The target is the protein with UniProt accession A7UA95.

Target sequence: ASLSLLSISDLVPDLQFIFFWMSNAIEILYFIQQKSPAYMQTIELMDDKAGSKESLLSATISANEEAMTILEEVIMYTFQQCVYYITKTLYVVLPGLLDCNPFGTEPSSEQCRRAAGVCVCAVCVMPEAVRRVVSVFQTTSDLLQQYQVHSEIQSQMFAYLFFFTNVSLFNQLIDKGPARGWFQRSRVLQIQASVKILLDWAKGAGHNHLAQKFFAKFCSTVTILASPPQQLSQMSWKALCAEHPSLKPVQLHRILTQYQLMAELGPLPIWQPSSEDEAYIYRTVDLLESFENH

Starting minibinder sequence: SKVRITIEVEGPPEVAEILAEVIRWLAEEAGAEEVEVRVEDGRVTITITGLSEEFAKYLLELIKRLAEKYGVKVTYEIEEL

Structure prediction before any mutation:
């Protein structure tokens, strides 16, 4: 039987319904917020002979707060459902970034040229695996724009998608990288090129700052692994921590250990952890990241 | 395959009436042909006509989640038109 890969396009009808309801709830919330001041002002102008004005005002405030609370819950629920469906797709397609060759001339080069508008050459390709990831981000962007979702909500959604991408790729690289050969230098350079395609998408879509913030751990990892040995071996542990603050001591230690092995720099430690960090470089409980981070 | 949904909400009046307003707005934005809200004997009854069955089921699932969170009881009937 042929392999069937999950595609974001299969989820578009469901996502359209969820985005529609989210956008509607936002519009109702805005309507209530606009009408509440005018209604309260009408109450304040009433003749308060029996003291009913204070009671009506209090009831109106309470009713508006309850309505806004309900609408905020609807918005949060629909947002979580969107993220759930999108990240299910993203989870399936992200591992392909670690195994693809963006420098190749395979049939996917033609697809990359058409999807990304890049010319066909050995260094300007978008493999099918990268195209699938970019397609998830692009489709999400298109749906958010189609339903005119508020820009703050759009930013929160992409922040989470970059966070999810970061955790998924980092954990797989750390956990499976030795067995899969993902720490080999030629593979790291391919991964770096694939990540650059996604980062270029983020920049062109106006989400560069979100990618810089929430995709930092994986990008730092790839930057370190792609560094020339002469440059990296001359950097102190303290300097590396300062350049890559997203990496925990155990994570940096593991990355440098793999780098030293693959670059054949011998068995002697090159990077000496600070005395403060030395207690933490073997804390394996901190090695992998959680998808439940806020 | 359009349907009519009749939703009854029992609970604190302030919450039930606000939930009804949210339901009305959501149904109208979804293209409902008619939305009627009645308050009778301490109950709020919402009748929504003209939604597709698929949208109606999605709306009901959202309403059930909100009702459970805010301590109101919701029952409903779906009728094909």
């Amino acid at each position: 039987a042929s392999l069937s890969l999950l595609s974001i396009s299969d989820l578009v009808p469901d996502l359209q319904f969820i985005f529609f309801w989210m956008s509607n709830a936002i519009e109702i919330l805005y309507f209530i917020q606009q009408k509440s001041p005018a209604y309260m002002q009408t109450i304040e102008l009433m003749d308060d002979k029996a003291g009913s004005k204070e009671s009506l005002l209090s009831a109106t405030i309470s009713a508006n707060e309850e309505a806004m609370t309900i609408l905020e819950e609807v918005i949060m629920y629909t947002f979580q459902q969107c993220v759930y469906y999108i990240t299910k797709t993203l989870y399936v397609v992200l591992p392909g970034l670690l195994d693809c060759n963006p420098f190749g001339t395979e049939p996917s080069s033609e697809q990359c040229r058409r999807a990304a508008g890049v010319c066909v050459c050995a260094v300007c390709v978008m493999p099918e695996a990268v195209r699938r990831v970019v397609s998830v981000f692009q489709t999400t962007s298109d749906l958010l724009q189609q339903y005119q979702v508020h820009s703050e909500i759009q930013s929160q959604m992409f922040a989470y998608l970059f966070f999810f991408t970061n955790v998924s790729l980092f954990n797989q690289l750390i956990d499976k990288g030795p067995a899969r050969g993902w720490f080999q230098r030629s593979r790291v350079l391919q991964i770096q090129a694939s990540v650059k395609i996604l980062l270029d998408w983020a920049k062109g879509a106006g989400h560069n700052h979100l990618a810089q913030k929430f995709f930092a751990k994986f990008c730092s990892t790839v930057t370190i692994l792609a560094s020339p040995p002469q440059q990296l071996s001359q950097m102190s542990w303290k300097a590396l921590c300062a350049e890559h603050p997203s990496l925990k001591p155990v994570q940096l230690h593991r990355i440098l250990t793999q780098y030293q092995l693959m670059a054949e720099l011998g068995p002697l430690p090159i990077w000496q952890p600070s005395s403060e960090d030395e207690a933490y470089i073997y804390r394996t409980v901190d090695l992998l990241e959680s998808f439940e981070n806020h | 395959s359009k349907v009519r949904i009749t939703i009854e909400v029992e609970g604190p009046p302030e919450v039930a009436e606000i939930l009804a307003e949210v339901i009305r707005w959501l149904a109208e934005e979804a293209g409902a042909e008619e939305v009627e809200v009645r308050v009778e004997d301490g109950r709020v009854t919402i009748t929504i006509t003209g939604l597709s069955e698929e949208f109606a089921k999605y709306l009901l699932e959202l309403i059930k989640r909100l009702a459970e969170k805010y301590g109101v009881k919701v029952t409903y009937e779906i009728e094909e038109l």

All structures and binding outcomes here are computed predictions, not measurements.

Does predicted binding stay the same in the variant with binder substitutions p.Glu54Leu and p.Phe55Met? Yes, it is equally poor. Both positions lie in helix 2, and neither version settles convincingly on the target, so no contacts can be trusted. The starting sequence remains the working design.

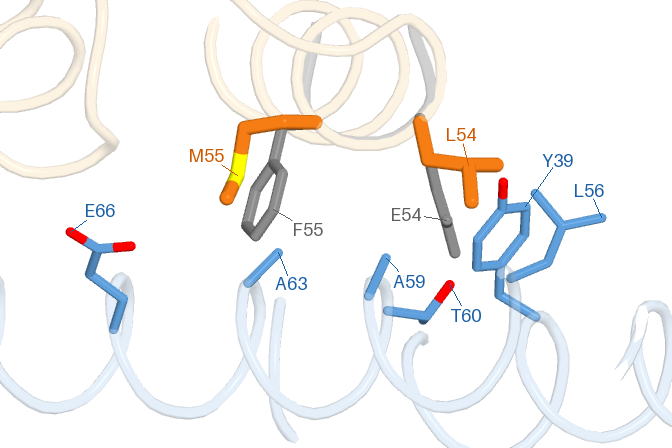
The old binder is overlaid on the new pose to show p.Glu54Leu and p.Phe55Met (old side chains gray, new orange) with target Tyr39, Leu56 and Thr60 (blue). The close-ups each come from a single predicted structure, whose polar contacts are dashed; the text follows the consensus of the predictions, so the two can differ.

Is p.Trp25Phe in helix 1, paired with p.Phe55Met, a predicted upgrade? No, more of a sidegrade. Trimming both aromatic side chains still yields no reliable placement, and the working design stays.

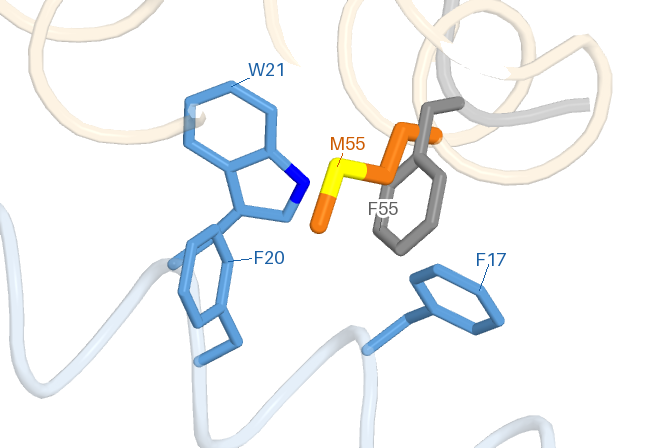
Binder p.Phe55Met is shown with target Phe17, Phe20 and Trp21.

Is the variant with p.Glu21Leu and p.Phe55Met expected to bind less or more avidly? Far more avidly, and it becomes the working design. A credible complex appears, with binder Met55 against target Phe17 and Phe20. Binder Leu21, in helix 1, makes no consistent target contact, yet Met55 does not help in the earlier pairings. Leucine may stabilize the helix or remove an unfavorable charge.

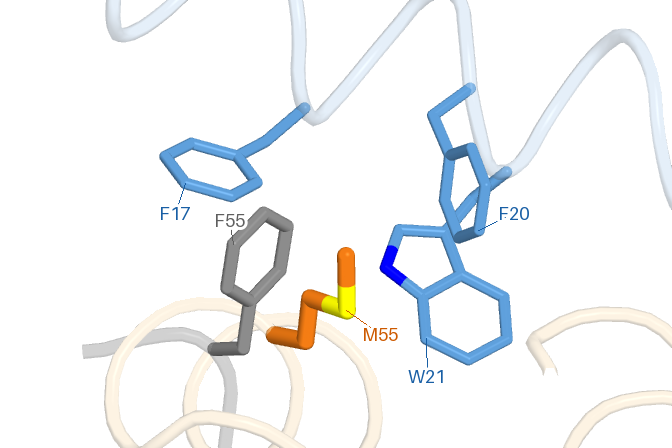
Target Phe17, Phe20 and Trp21 are drawn around p.Phe55Met.

Is the variant with p.Leu21Glu and p.Glu29Gln predicted to bind worse than the working design? Yes, far worse, and it is dropped. Binder Glu29 in helix 1 rests against target Asn24 and Ile28 beforehand, but the variant has no dependable placement. Either substitution could be responsible.

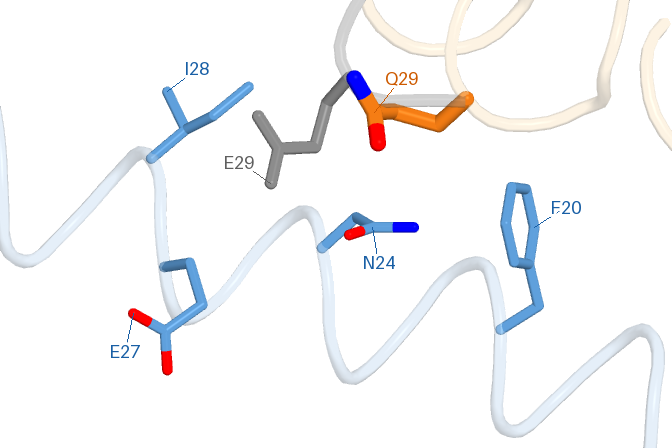
Binder p.Glu29Gln appears with target Asn24, Glu27 and Ile28.

Is modelled binding preserved with p.Leu21Glu and p.Glu29Tyr? No, it is greatly reduced, and the working design stays. With an aromatic ring at binder position 29, the complex is again uncertain, casting suspicion on the shared return to Glu21.

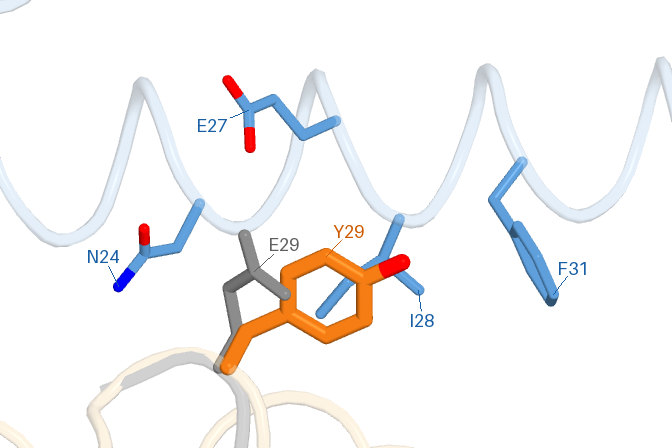
Binder p.Glu29Tyr appears with target Asn24, Glu27, Ile28 and Phe31.

Is p.Leu21Glu with p.Ala30Met an upgrade? No, a large predicted downgrade, and it is discarded. Binder Ala30 in helix 1 fits against target Phe20 and Trp21, whereas the variant cannot be placed reliably. Methionine might crowd that spot, but restoring binder Glu21 could suffice to explain the loss.

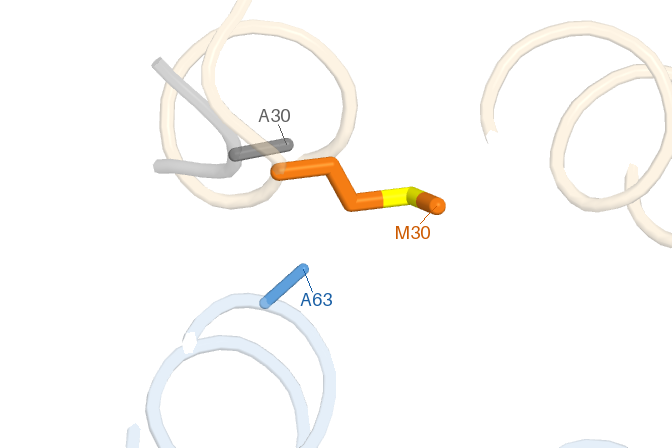
Binder p.Ala30Met is shown with target Ala63, the old binder overlaid on the new pose.

Do p.Glu61Lys and p.Leu62Ile make the modelled binder hold on less or more avidly? Far more avidly, and both helix 2 substitutions are kept. Binder Ile62 retains leucine's contacts with target Trp21, Val74 and Tyr77 and adds Thr78, which binder Tyr58 stops touching. Binder Lys61 only grazes target Tyr77, giving up glutamate's hydrogen bond, while binder Glu29 comes near the like-charged target Glu27. Isoleucine's branching may suit this largely hydrophobic patch well enough to outweigh those costs, though neither substitution is tested alone.

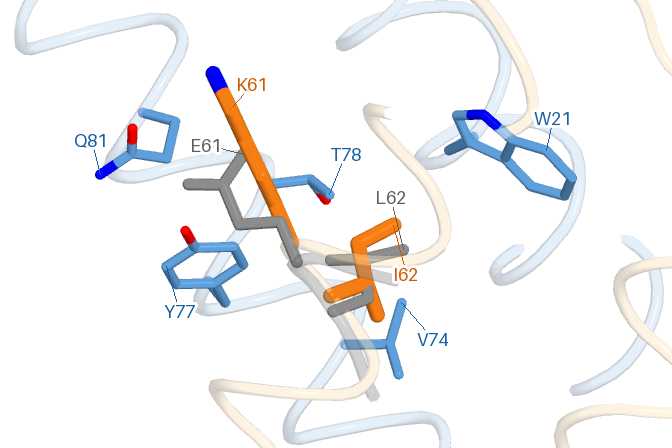
Binder p.Leu62Ile and p.Glu61Lys appear with target Trp21, Val74, Tyr77 and Thr78.

Is the variant with p.Lys61Arg and p.Arg65Tyr worse at binding? No, it is predicted to be about equivalent, and is not adopted. Binder Arg61 hydrogen-bonds to target Gln81. Further along helix 2, Tyr65 replaces arginine's salt bridge to target Glu73 with a hydrogen bond and still leans on target Tyr77. Binder Tyr70 also takes over from Leu66 in touching that glutamate. These exchanges seem to balance.

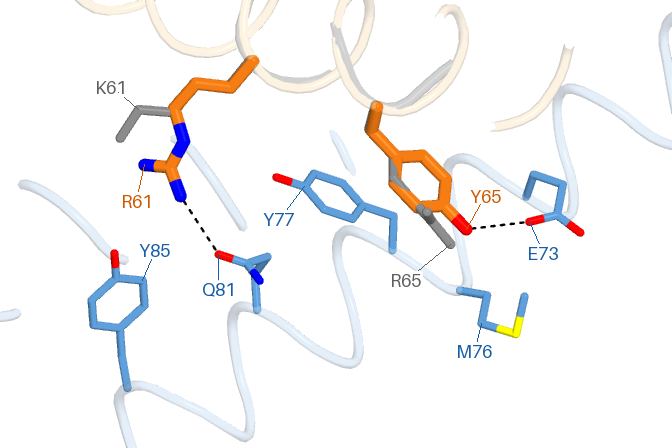
Binder p.Arg65Tyr and p.Lys61Arg appear with target Glu73, Tyr77 and Gln81.

Is predicted binding preserved with p.Leu21Glu, p.Lys61Glu and p.Ile62Phe? No, it falls sharply, and none is kept. No trustworthy complex remains. Phenylalanine may be too bulky for isoleucine's place among target Trp21, Val74, Tyr77 and Thr78, but binder Glu21 again clouds the interpretation.

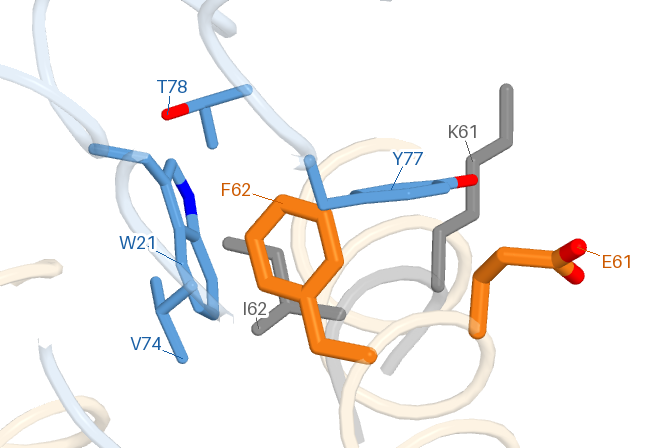
Binder p.Ile62Phe and p.Lys61Glu appear with target Trp21, Val74, Tyr77 and Thr78.

Is p.Trp25Ile an upgrade? No, a predicted sidegrade, so tryptophan stays. Binder Trp25 spans target Ile28, Ile32, Ala67 and Leu71, while the smaller isoleucine reaches only Ile28. Shifts elsewhere may compensate: binder Leu26 trades target Trp21 for Leu71, binder Tyr58 hydrogen-bonds to target Asp14, and binder Glu29 moves away from target Asn24 and the repelling Glu27.

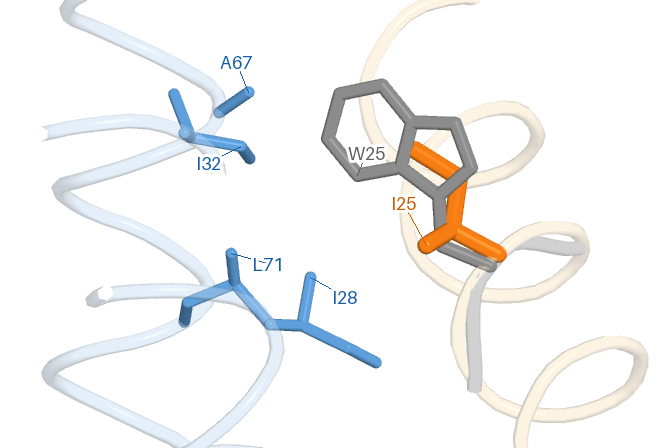
Binder p.Trp25Ile is shown with target Ile28, Ile32, Ala67 and Leu71.

Would you expect the variant with p.Glu54Arg, p.Leu59Phe and p.Arg65Tyr to bind less or more avidly? More avidly, by prediction, and all three helix 2 substitutions join the working design. Binder Arg54 still touches target Phe17, and its reversed charge allows a salt bridge to target Asp14. Binder Phe59, like leucine, lies against target Trp21. Binder Tyr65 exchanges the salt bridge to target Glu73 for a hydrogen bond and close packing, staying against Tyr77. Binder Leu26 also reaches target Leu71. Charge pairing and broader aromatic surfaces may both help, but their contributions cannot be separated.

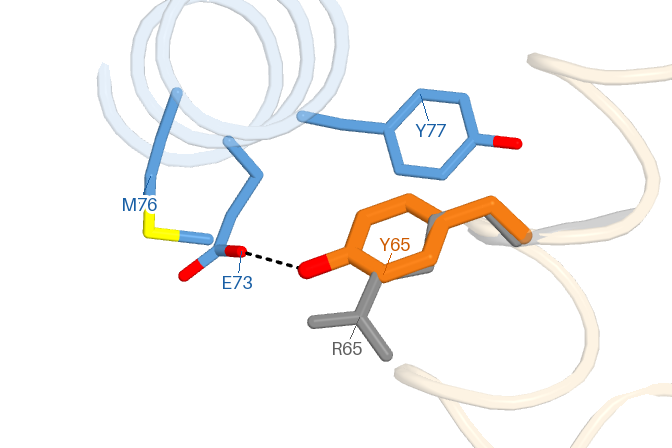
Binder p.Arg65Tyr is shown with target Glu73, Met76 and Tyr77.

Is the variant with p.Ile18Leu and p.Leu66Lys computed to bind worse? Yes, far worse, and it is rejected. In the working design, Ile18 of helix 1 meets target Ala63, Glu66 and Ile70, while binder Leu66 in helix 2 covers target Ile70 and Val74. The variant has no convincing placement. Burying lysine's charge on that hydrophobic surface is a plausible cause, although the new shape at position 18 may contribute.

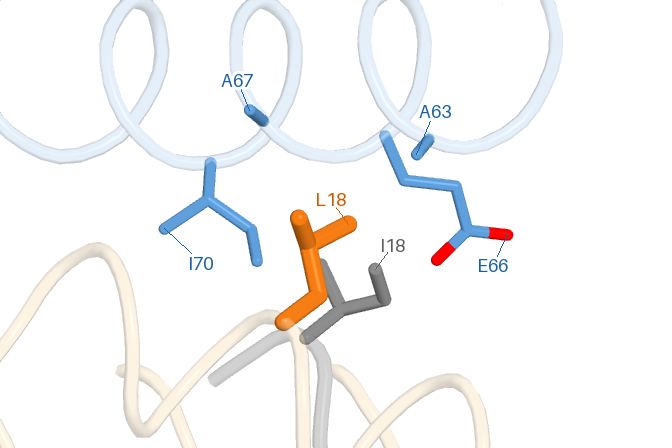
Binder p.Ile18Leu appears with target Ala63, Glu66, Ala67 and Ile70.

Is predicted binding preserved in the p.Arg54Lys variant? Yes, essentially preserved, and arginine stays. Lysine keeps the contact with target Phe17 but loses the salt bridge to Asp14, suggesting that the bridge is dispensable. Among other shifts, binder Met55 leaves target Phe17 and binder Ile18 reaches target Ala67.

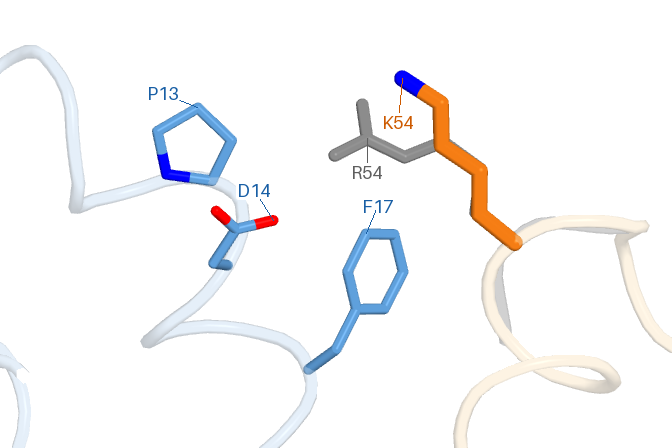
Binder p.Arg54Lys appears with target Pro13, Asp14 and Phe17.

Is the combination of p.Phe59Leu, p.Lys61Glu and p.Leu81Lys an upgrade? No, more of a sidegrade in the predictions, and it is not adopted. Either side chain at binder position 59 meets target Trp21, either at 61 merely brushes target Tyr77, and binder loop position 81 has no lasting contact. This suggests that neither Phe59 nor Lys61 is essential.

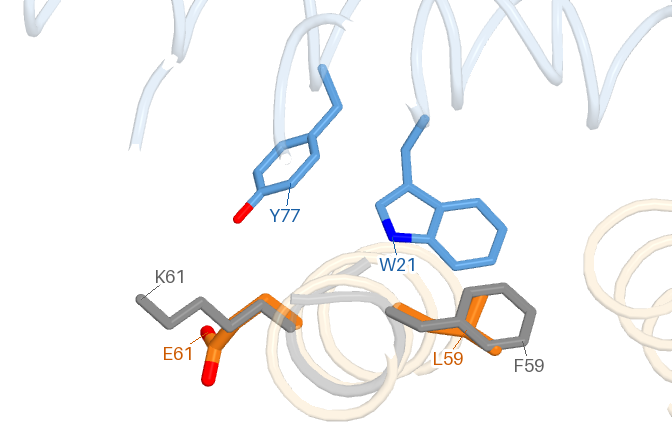
Binder p.Phe59Leu and p.Lys61Glu appear with target Trp21 and Tyr77.

The best design overall, predicted to bind far better than the start, carries p.Glu21Leu, p.Glu54Arg, p.Phe55Met, p.Leu59Phe, p.Glu61Lys, p.Leu62Ile and p.Arg65Tyr.

Final sequence: SKVRITIEVEGPPEVAEILALVIRWLAEEAGAEEVEVRVEDGRVTITITGLSERMAKYFLKIIKYLAEKYGVKVTYEIEEL

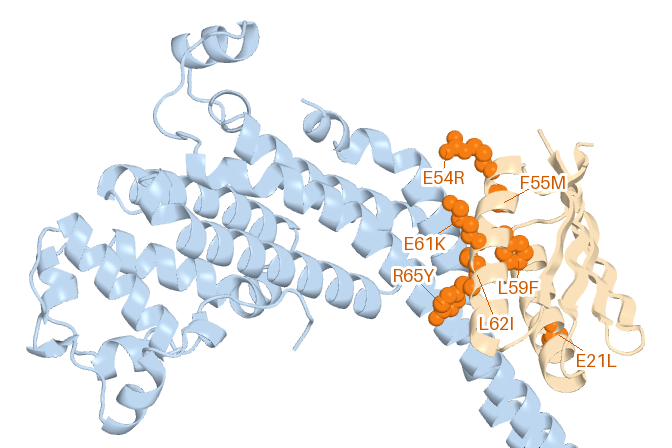
The whole final complex shows the target in pale blue, the binder in pale orange and the substituted side chains as orange spheres.

The predictions favor two binder helices presenting a broad hydrophobic face to the target's helices. In helix 1, nonpolar Ile18, Leu19 and Val22 gather around target Ile70, binder Trp25 and Leu26 cover target Ile28, and the binder's small Ala30 meets target Phe20 and Trp21. In helix 2, Met55, Tyr58 and Phe59 engage the target's aromatic patch of Phe17, Phe20 and Trp21, while the binder's aliphatic Ile62 and Leu66 cover target Val74.

At the edges, the favored design offers positive charges and hydrogen-bond donors: binder Arg54 and Tyr58 to target Asp14, and binder Tyr65 and Lys69 to target Glu73. Binder positions 25 and 59 appear to tolerate smaller hydrophobic residues, and 54 accepts lysine. The predictions favor keeping binder Leu21 despite its lack of steady contact, since every variant with glutamate there fares poorly. They also argue, less directly, against a charge at binder position 66.